Substitutions in a nanobody modelled against a Bacillales ABM domain

The surface that this nanobody covers on its target, an ABM domain-containing protein from Bacillales, spans β-strands and neighbouring helices. Hydrophobic side chains lie there among charged and polar ones. All structures and reported effects on binding come from computation, not from experiment.

Target sequence: MSQFSLFGKFTVEEENRDLLADILLEAAESMKEQEACEVYIVSVSESEADAVYVYETWRDEEAHQASLSLEVTQKLISRAKPIITGMERIQSLKTLGGKGV

Starting nanobody sequence: QVQLVQSGGGLVQAGGSLRLSCAASVRVDNLFPVGWYRQAPGKQRELVADINIQGKLKYADSGKGRFTISRDNAKNTVYLQMNRLKPEDTAVYYCHAKELLFYGDDAWGQGTQVTVSS

In silico complex, binder last:
């Protein structure tokens, strides 16, 4: 059974990149308690001082949608919202499997 | 996916008022921007009003002073109050939003016809 993955990025002022990364890593730690979330990876690139990337995999799209109601997700939104200057959905993916999933 | 369901359009005489509603399947304070576009026959879709990520309101010149955008977080609904309507306001009006947890993916409502007769 295939899984649902999202790959996206947030942009911030450069002085806020590490803060956003820390906020997202806290969310990633909380996802360890979410059985429906298989992967939640936060990344940065040396070539983009104003961006933080997130790759996440969920058992299905419905499980991802349900996560929007979680207290941890609402805390993430409230902390990230004031510093985000932009967003980009790079790709929505049907994950067929692989090492780590 | 975010669902945006519109209501409140119709036929009104010039000088009248209408309020458009857009109910979201997610919390409206998670949508950035959220707002309204319109498309008249033979014209391109154009912004009417929106609320950006900081909560700042923006209005197109065509409706400035007559149109008011607002949101009700308890009802997950965004409104466009349109007063002193003119025949040139005749168009299909669309609710539009970008969603943070889908990394700014666009969501559009189904559209509602507003017709202003003279």
């Amino acid at each position: 059974m295939s899984q649902f993955s999202l790959f996206g990025k947030f942009t911030v002022e450069e002085e806020n990149r590490d803060l956003l990364a820390d906020i997202l890593l806290e969310a990633a730690e909380s996802m360890k308690e979410q059985e429906a979330c298989e992967v939640y990876i936060v990344s940065v690139s040396e070539s983009e001082a104003d961006a933080v990337y997130v790759y996440e995999t969920w058992r299905d799209e419905e499980a991802h949608q349900a996560s929007l109601s979680l207290e941890v997700t609402q805390k993430l939104i409230s902390r990230a919202k004031p510093i985000i200057t932009g967003m980009e959905r790079i790709q929505s993916l049907k994950t067929l499997g692989g090492k780590g999933v | 996916q975010v669902q945006l369901v519109q209501s409140g359009g119709g036929l009104v005489q010039a000088g009248g008022s209408l309020r458009l509603s857009c109910a979201a399947s997610v919390r409206v304070d998670n949508l950035f921007p959220v707002g309204w576009y319109r498309q008249a026959p033979g014209k391109q879709r154009e912004l009417v009003a929106d609320i950006n990520i900081q909560g700042k309101l923006k209005y197109a010149d065509s409706g400035k002073g007559r149109f008011t955008i607002s949101r009700d977080n308890a009802k997950n609904t965004v409104y466009l109050q349109m007063n002193r309507l003119k025949p040139e306001d005749t168009a299909v009006y669309y609710c539009h939003a970008k969603e943070l947890l889908f990394y700014g993916d666009d969501a559009w409502g189904q559209g509602t016809q507003v017709t202003v007769s003279s």

Residues are numbered sequentially along each chain, without an antibody numbering scheme. Each design is made from and compared with the template, the best design so far, which is initially the starting nanobody. Substituted residues always belong to the binder.

1. Asp105→Glu lengthens a CDR3 residue that lies against the target's Arg89 and forms a salt bridge with it. Predicted affinity is essentially unchanged, and the template stays. Glutamate keeps both interactions, so either acid appears able to reach the arginine. A few new contacts elsewhere bring no net benefit.

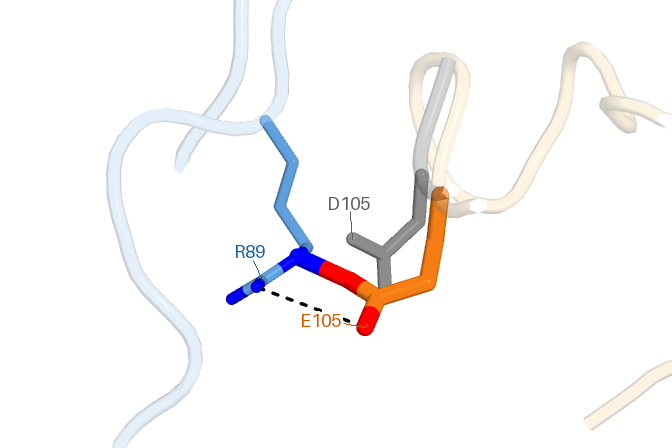
Asp105→Glu beside Arg89, with the old side chain gray, the new one orange and target residues blue, as in all close-ups. The close-ups each come from a single predicted structure, whose polar contacts are dashed; the text counts only contacts that most of the models share.

2. Tyr103→Glu replaces a CDR3 ring that rests on the target's Leu6, Gly8, Phe10, Val54 and Arg89. Tyr103 also hydrogen-bonds to Glu56 and pairs its backbone with those of Glu88 and Arg89. The design is predicted to bind more weakly and is dropped. It cannot be placed reliably on the target, but glutamate would plausibly leave the hydrophobic floor uncovered while bringing negative charge near Glu56.

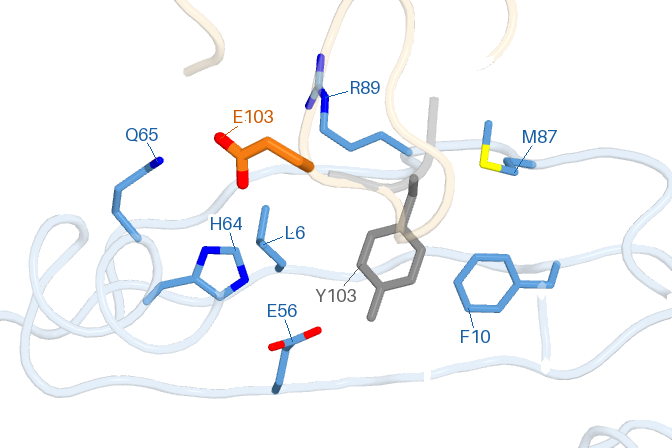
Tyr103→Glu laid onto the template's pose, with the target's Leu6, Phe10, Glu56 and Arg89 among the residues drawn.

3. Asp29→Ile alters a CDR1 residue joined to the target's Lys81 by a backbone hydrogen bond. The result is a poorer predicted binder, with an uncertain binding position. Since isoleucine could in principle keep a backbone bond, the contact alone does not explain this; aspartate may help shape the loop or complement the lysine's charge.

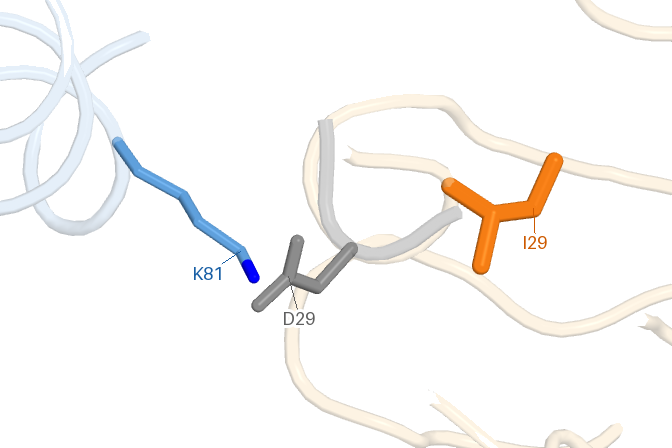
Asp29→Ile laid onto the template's pose, near the target's Lys81.

4. Tyr103→Gln + Asp105→His changes both the ring on the target's strands and the acid paired with its Arg89. Predicted affinity decreases, and no dependable pose emerges. Glutamine lacks an aromatic face and histidine lacks a negative charge, so either substitution could be responsible.

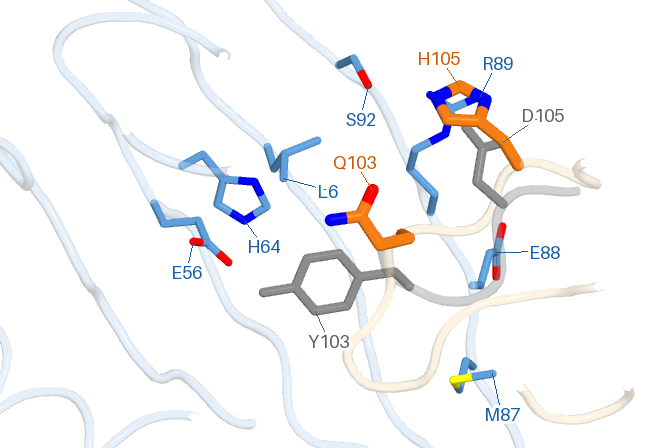
Tyr103→Gln + Asp105→His laid onto the template's pose, with target residues including Leu6, Glu56 and Arg89.

5. Lys98→Thr + Leu100→Gly affects two CDR3 residues: the lysine grazes the target's Met87, while the leucine sits against Phe10 and Met87. This design is predicted to bind more weakly, and its placement is unresolved. Glycine removes a hydrophobic side chain and may loosen the loop, although its effect cannot be separated from that of threonine.

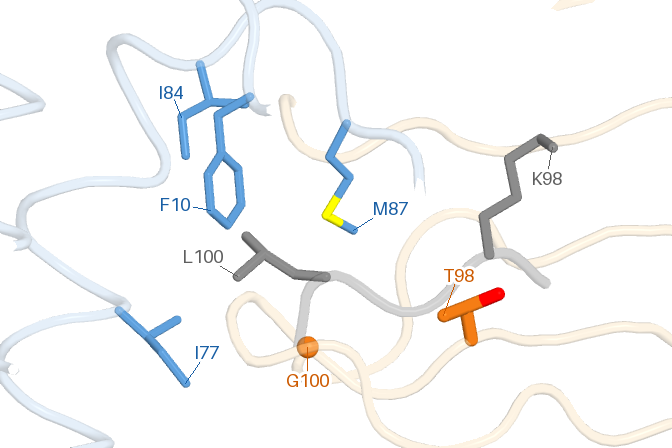
Lys98→Thr + Leu100→Gly with the target's Phe10, Ile77, Ile84 and Met87.

6. Asp29→Gln + Gly104→Arg combines a change at the contact with the target's Lys81 and one at a CDR3 glycine that just reaches Met87. The pair makes a poorer predicted binder without a trustworthy pose. Losing the aspartate may matter, as in design 3, and a bulky cation could also be awkward near the target's Arg89.

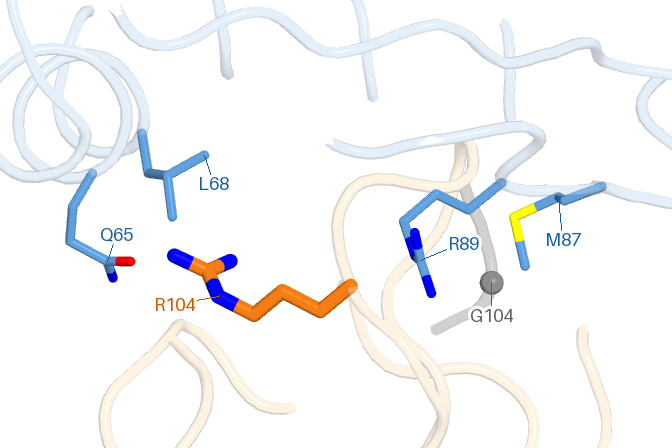
Gly104→Arg laid onto the template's pose, with the target's Gln65, Leu68, Met87 and Arg89.

7. Leu101→Lys exchanges a CDR3 side chain nestled against the target's helical residues Leu68, Thr73 and Ile77. Predicted affinity decreases, and the model settles on no convincing arrangement. A likely reason is the cost of taking a charged amine out of water and into a largely nonpolar patch.

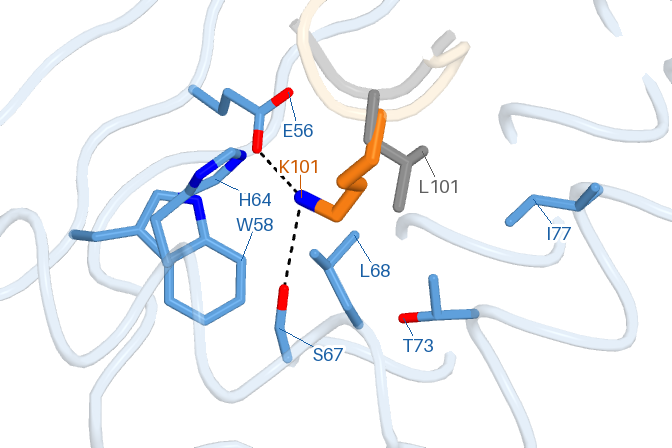
Leu101→Lys among target residues including His64, Leu68, Thr73 and Ile77.

8. Leu100→Val shortens the side chain that meets the target's Phe10 and Met87. The design is predicted to bind about as tightly as the template, which is therefore still the starting sequence. Valine retains both contacts, suggesting that this position accommodates some variation in aliphatic size.

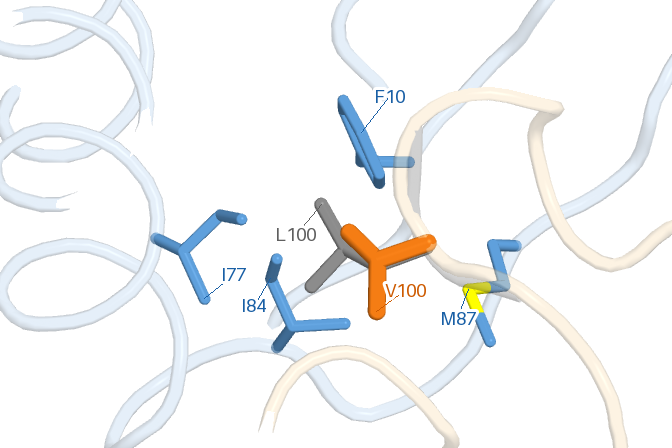
Leu100→Val with the target's Phe10, Ile77, Ile84 and Met87.

9. Phe32→Val removes a CDR1 ring that leans on the target's Lys81. The design is predicted to bind more tightly and becomes the template. Valine only brushes Lys81 and Met87, but the binder's Leu100 now reaches Lys81, and its Gln54 contacts the target's Pro82 and hydrogen-bonds to that residue's backbone. The smaller side chain may let its neighbours settle closer.

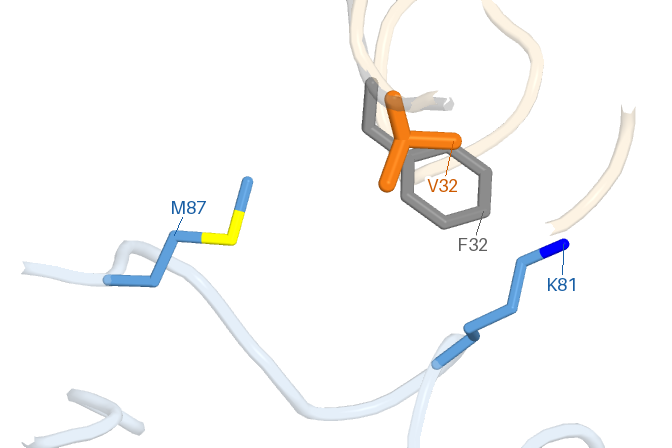
Phe32→Val beside the target's Lys81 and Met87.

10. Val26→Gly + Phe102→Ser trims a CDR1 residue in marginal contact with the target's Gln65 and a CDR3 ring touching Phe4, Leu6, Glu61, His64 and Gln65. Predicted affinity increases, and both substitutions are carried forward. Gly26 has no persistent contact, and Ser102 merely skims Leu6, His64 and Arg89. The binder's Asn30, Val32 and Leu101 gain packing on Ile77, Lys81 and Thr73, respectively, while its Arg27 loses a hydrogen bond to Gln74. Reduced bulk may allow the loops to seat better, though neither substitution can be credited individually.

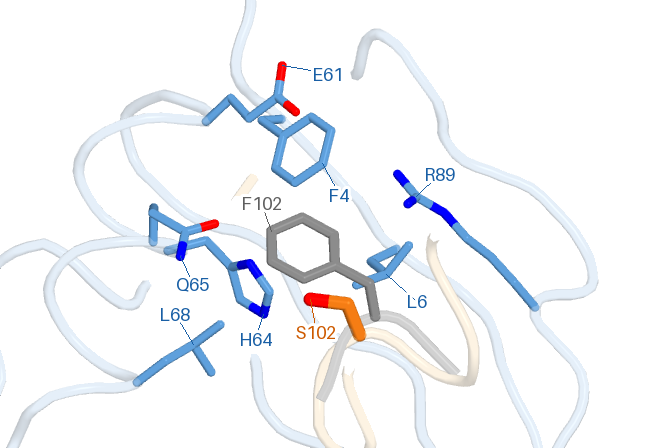
Phe102→Ser with target residues including Phe4, Leu6, Glu61, His64 and Gln65.

11. Pro33→Val + Asp105→Glu changes a CDR1 proline with no lasting target contact and the acid bridged to the target's Arg89. This is a better predicted binder, and it becomes the template. Val33 lightly touches Met87, and Glu105 keeps the salt bridge despite lying near the target's similarly charged Glu61. The binder's Arg27 moves from Gln74 to lie on Leu68 and hydrogen-bond to Ser69, while its Leu31 gains a backbone hydrogen bond to Lys81. Removing proline may free CDR1 to adjust. Glu105 alone made no difference in design 1, but that was another background, so the credit remains uncertain.

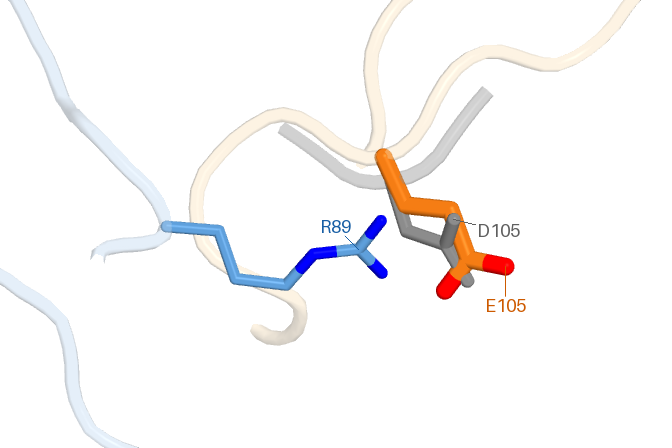
Asp105→Glu beside the target's Arg89.

12. Gly26→Val + Val32→Phe restores two starting residues, replacing a glycine that makes no regular target contact and a valine resting on the target's Lys81 and Met87. Predicted affinity hardly moves, and the template is retained. Val26 stays clear, while Phe32 spreads across Ile84, Thr85, Gly86 and Met87. The binder's Asp29 gains a salt bridge to Lys81, but its Arg27 and Leu31 lose the interactions gained in design 11. These gains and losses may roughly cancel.

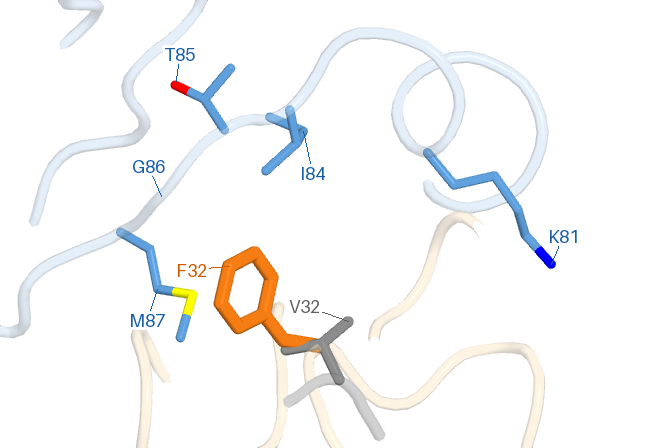
Val32→Phe with the target's Lys81, Ile84, Thr85, Gly86 and Met87.

13. Val32→Phe + Ser102→Gly enlarges the residue on the target's Lys81 and Met87 and removes a side chain that grazes His64, Gln65 and Arg89. The design is predicted to bind more weakly. Gly102 makes a backbone hydrogen bond to Arg89, and Phe32 covers Ile84, Thr85 and Met87. The binder's CDR2 residue Ile53 loses its hold on Ile84 and Thr85, possibly because the ring competes for that surface.

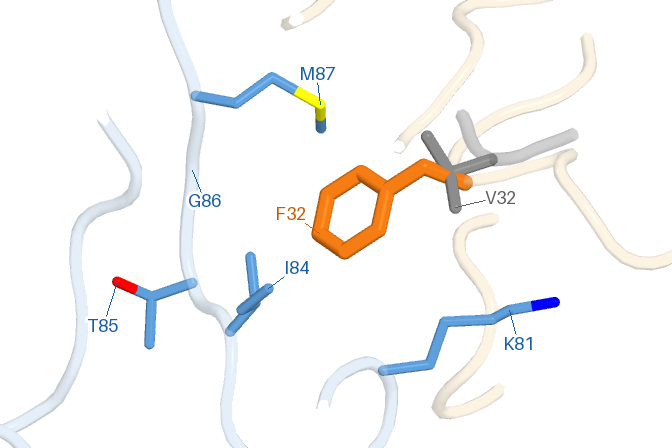
Val32→Phe against the target's Ile84 to Met87, with Lys81 also drawn.

14. Val32→Phe + Lys56→Arg pairs the same replacement at the target's Lys81 and Met87 with a change to a CDR2 lysine that has no stable target contact. Predicted affinity decreases. Arg56 also stays off the target, while Phe32 lies along Ile84 to Met87 and the binder's Ile53 again loses Ile84 and Thr85. The recurrence is consistent with competition, although an indirect effect of arginine is possible.

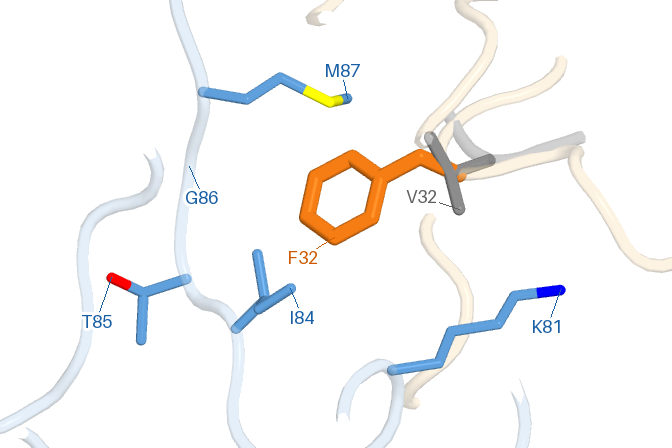
Val32→Phe near the target's Lys81 and the stretch from Ile84 to Met87.

15. Val32→Phe + Asp106→Glu again replaces the valine on the target's Lys81 and Met87, this time alongside a CDR3 acid without sustained target contact. The outcome is a poorer predicted binder. Glu106 finds no partner, and Phe32 occupies the same stretch. The binder's Ile53 is dislodged and its Arg27 loses the bond to Ser69, although its Gln54 gains one to the backbone of Pro82. Design 12 carried Phe32 without losing the Ile53 contacts or predicted affinity, so any cost of the ring seems to depend on context.

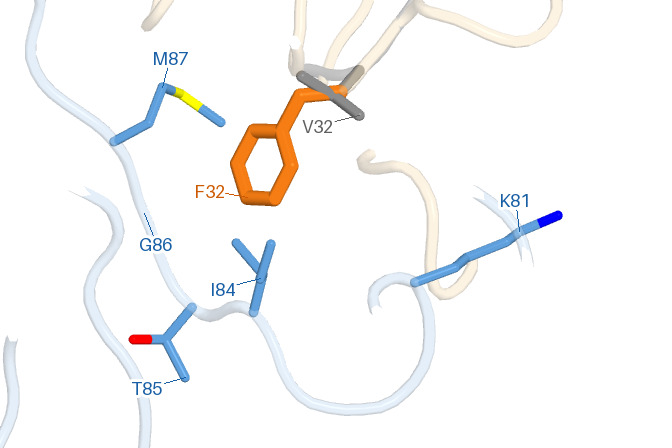
Val32→Phe shown with target residues Lys81, Ile84, Thr85, Gly86 and Met87.

16. Lys98→Gln + Leu101→Phe changes a lysine now lying on the target's Met87 and the leucine held among Leu68, Thr73, Leu76 and Ile77. Predicted affinity decreases sharply. Gln98 keeps the Met87 contact, while Phe101 leaves Leu68, reaches Phe10 and Leu24, and makes a backbone hydrogen bond to His64. The binder's Arg27 loses its bond to Ser69, and its Leu100 leaves Lys81. The larger ring may shift the loops unfavourably despite its new contacts, but loss of the lysine's charge could also contribute.

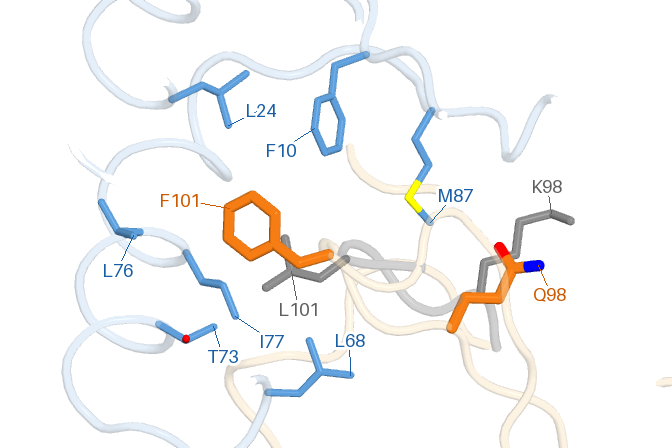
Lys98→Gln + Leu101→Phe with target residues including Phe10, Leu24, Leu68, Ile77 and Met87.

17. Leu101→Lys + Gly104→Met replaces that same leucine on the target's helical patch, together with the glycine at the edge of Met87. The design is predicted to bind much more weakly, and its position on the target is indeterminate. Lysine was already unfavourable alone in design 7, probably through burial of its charge; methionine may additionally constrain the loop.

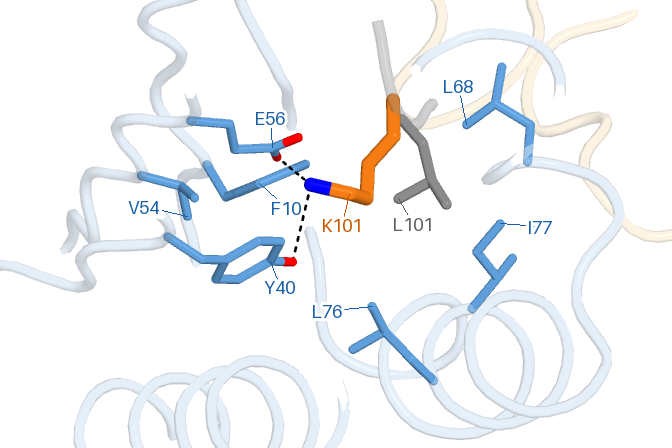
Leu101→Lys among target residues including Phe10, Leu68, Leu76 and Ile77.

18. Arg27→Met + Asn30→Lys alters two CDR1 residues. The arginine lies on the target's Leu68 and hydrogen-bonds to Ser69 and the backbone of Gln65, while the asparagine touches Ile77. A far poorer predicted binder results. Met27 contacts Leu68 and Ser69 but cannot reproduce the hydrogen bonds, and Lys30 meets Leu68 instead of Ile77. Either loss could weaken the loop's attachment to the helices.

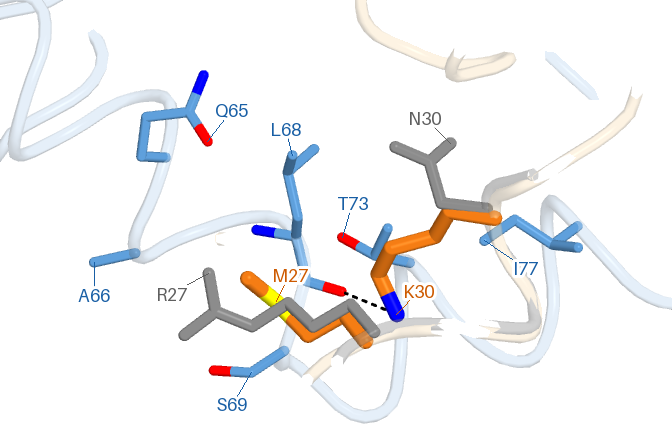
Arg27→Met + Asn30→Lys with target residues including Gln65, Leu68, Ser69 and Ile77.

The best design overall is design 11, which carries Val26→Gly + Phe32→Val + Pro33→Val + Phe102→Ser + Asp105→Glu. It is predicted to bind much more tightly than the starting nanobody, and confidence in its modelled interface is moderate.

Final nanobody sequence: QVQLVQSGGGLVQAGGSLRLSCAASGRVDNLVVVGWYRQAPGKQRELVADINIQGKLKYADSGKGRFTISRDNAKNTVYLQMNRLKPEDTAVYYCHAKELLSYGEDAWGQGTQVTVSS

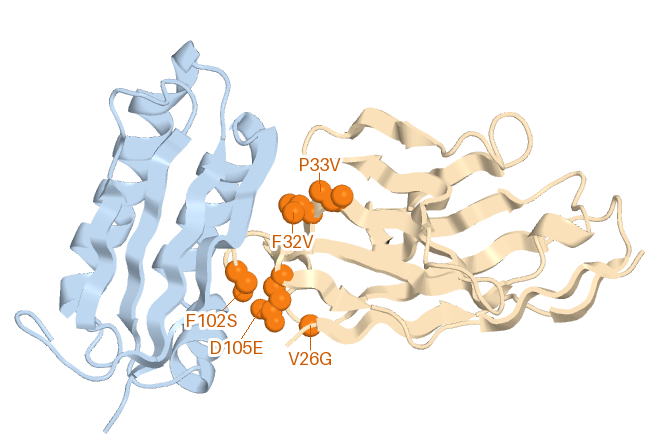
The final complex, with the target pale blue, the binder pale orange and side chains differing from the start as orange spheres.

Against this target, the predictions favour a hydrophobic CDR3 centre bordered by polar contacts. The binder's Tyr103 supplies an aromatic face for the target's strands and a hydrogen bond to Glu56, and Leu101 suits the helical patch around Leu68 and Ile77. Position 100 accepts leucine or valine against the target's Phe10, and position 105 accepts either acid opposite Arg89. In CDR1, the models favour keeping the hydrogen-bonding Arg27, Asn30 beside the target's Ile77, and Asp29 beside its Lys81. They also favour valine at 32, leaving room for Ile53 on the target's Ile84 and Thr85. Gly26, Val33 and Ser102 have support only in combination with other substitutions.

The clearest things to avoid, according to the predictions, are lysine at 101, glutamate at 103 and isoleucine at 29. Glycine at 100, phenylalanine at 101 and large residues at 104 are suspect on the evidence of paired substitutions. Added bulk is best judged by whether neighbouring residues keep their own contacts with the target.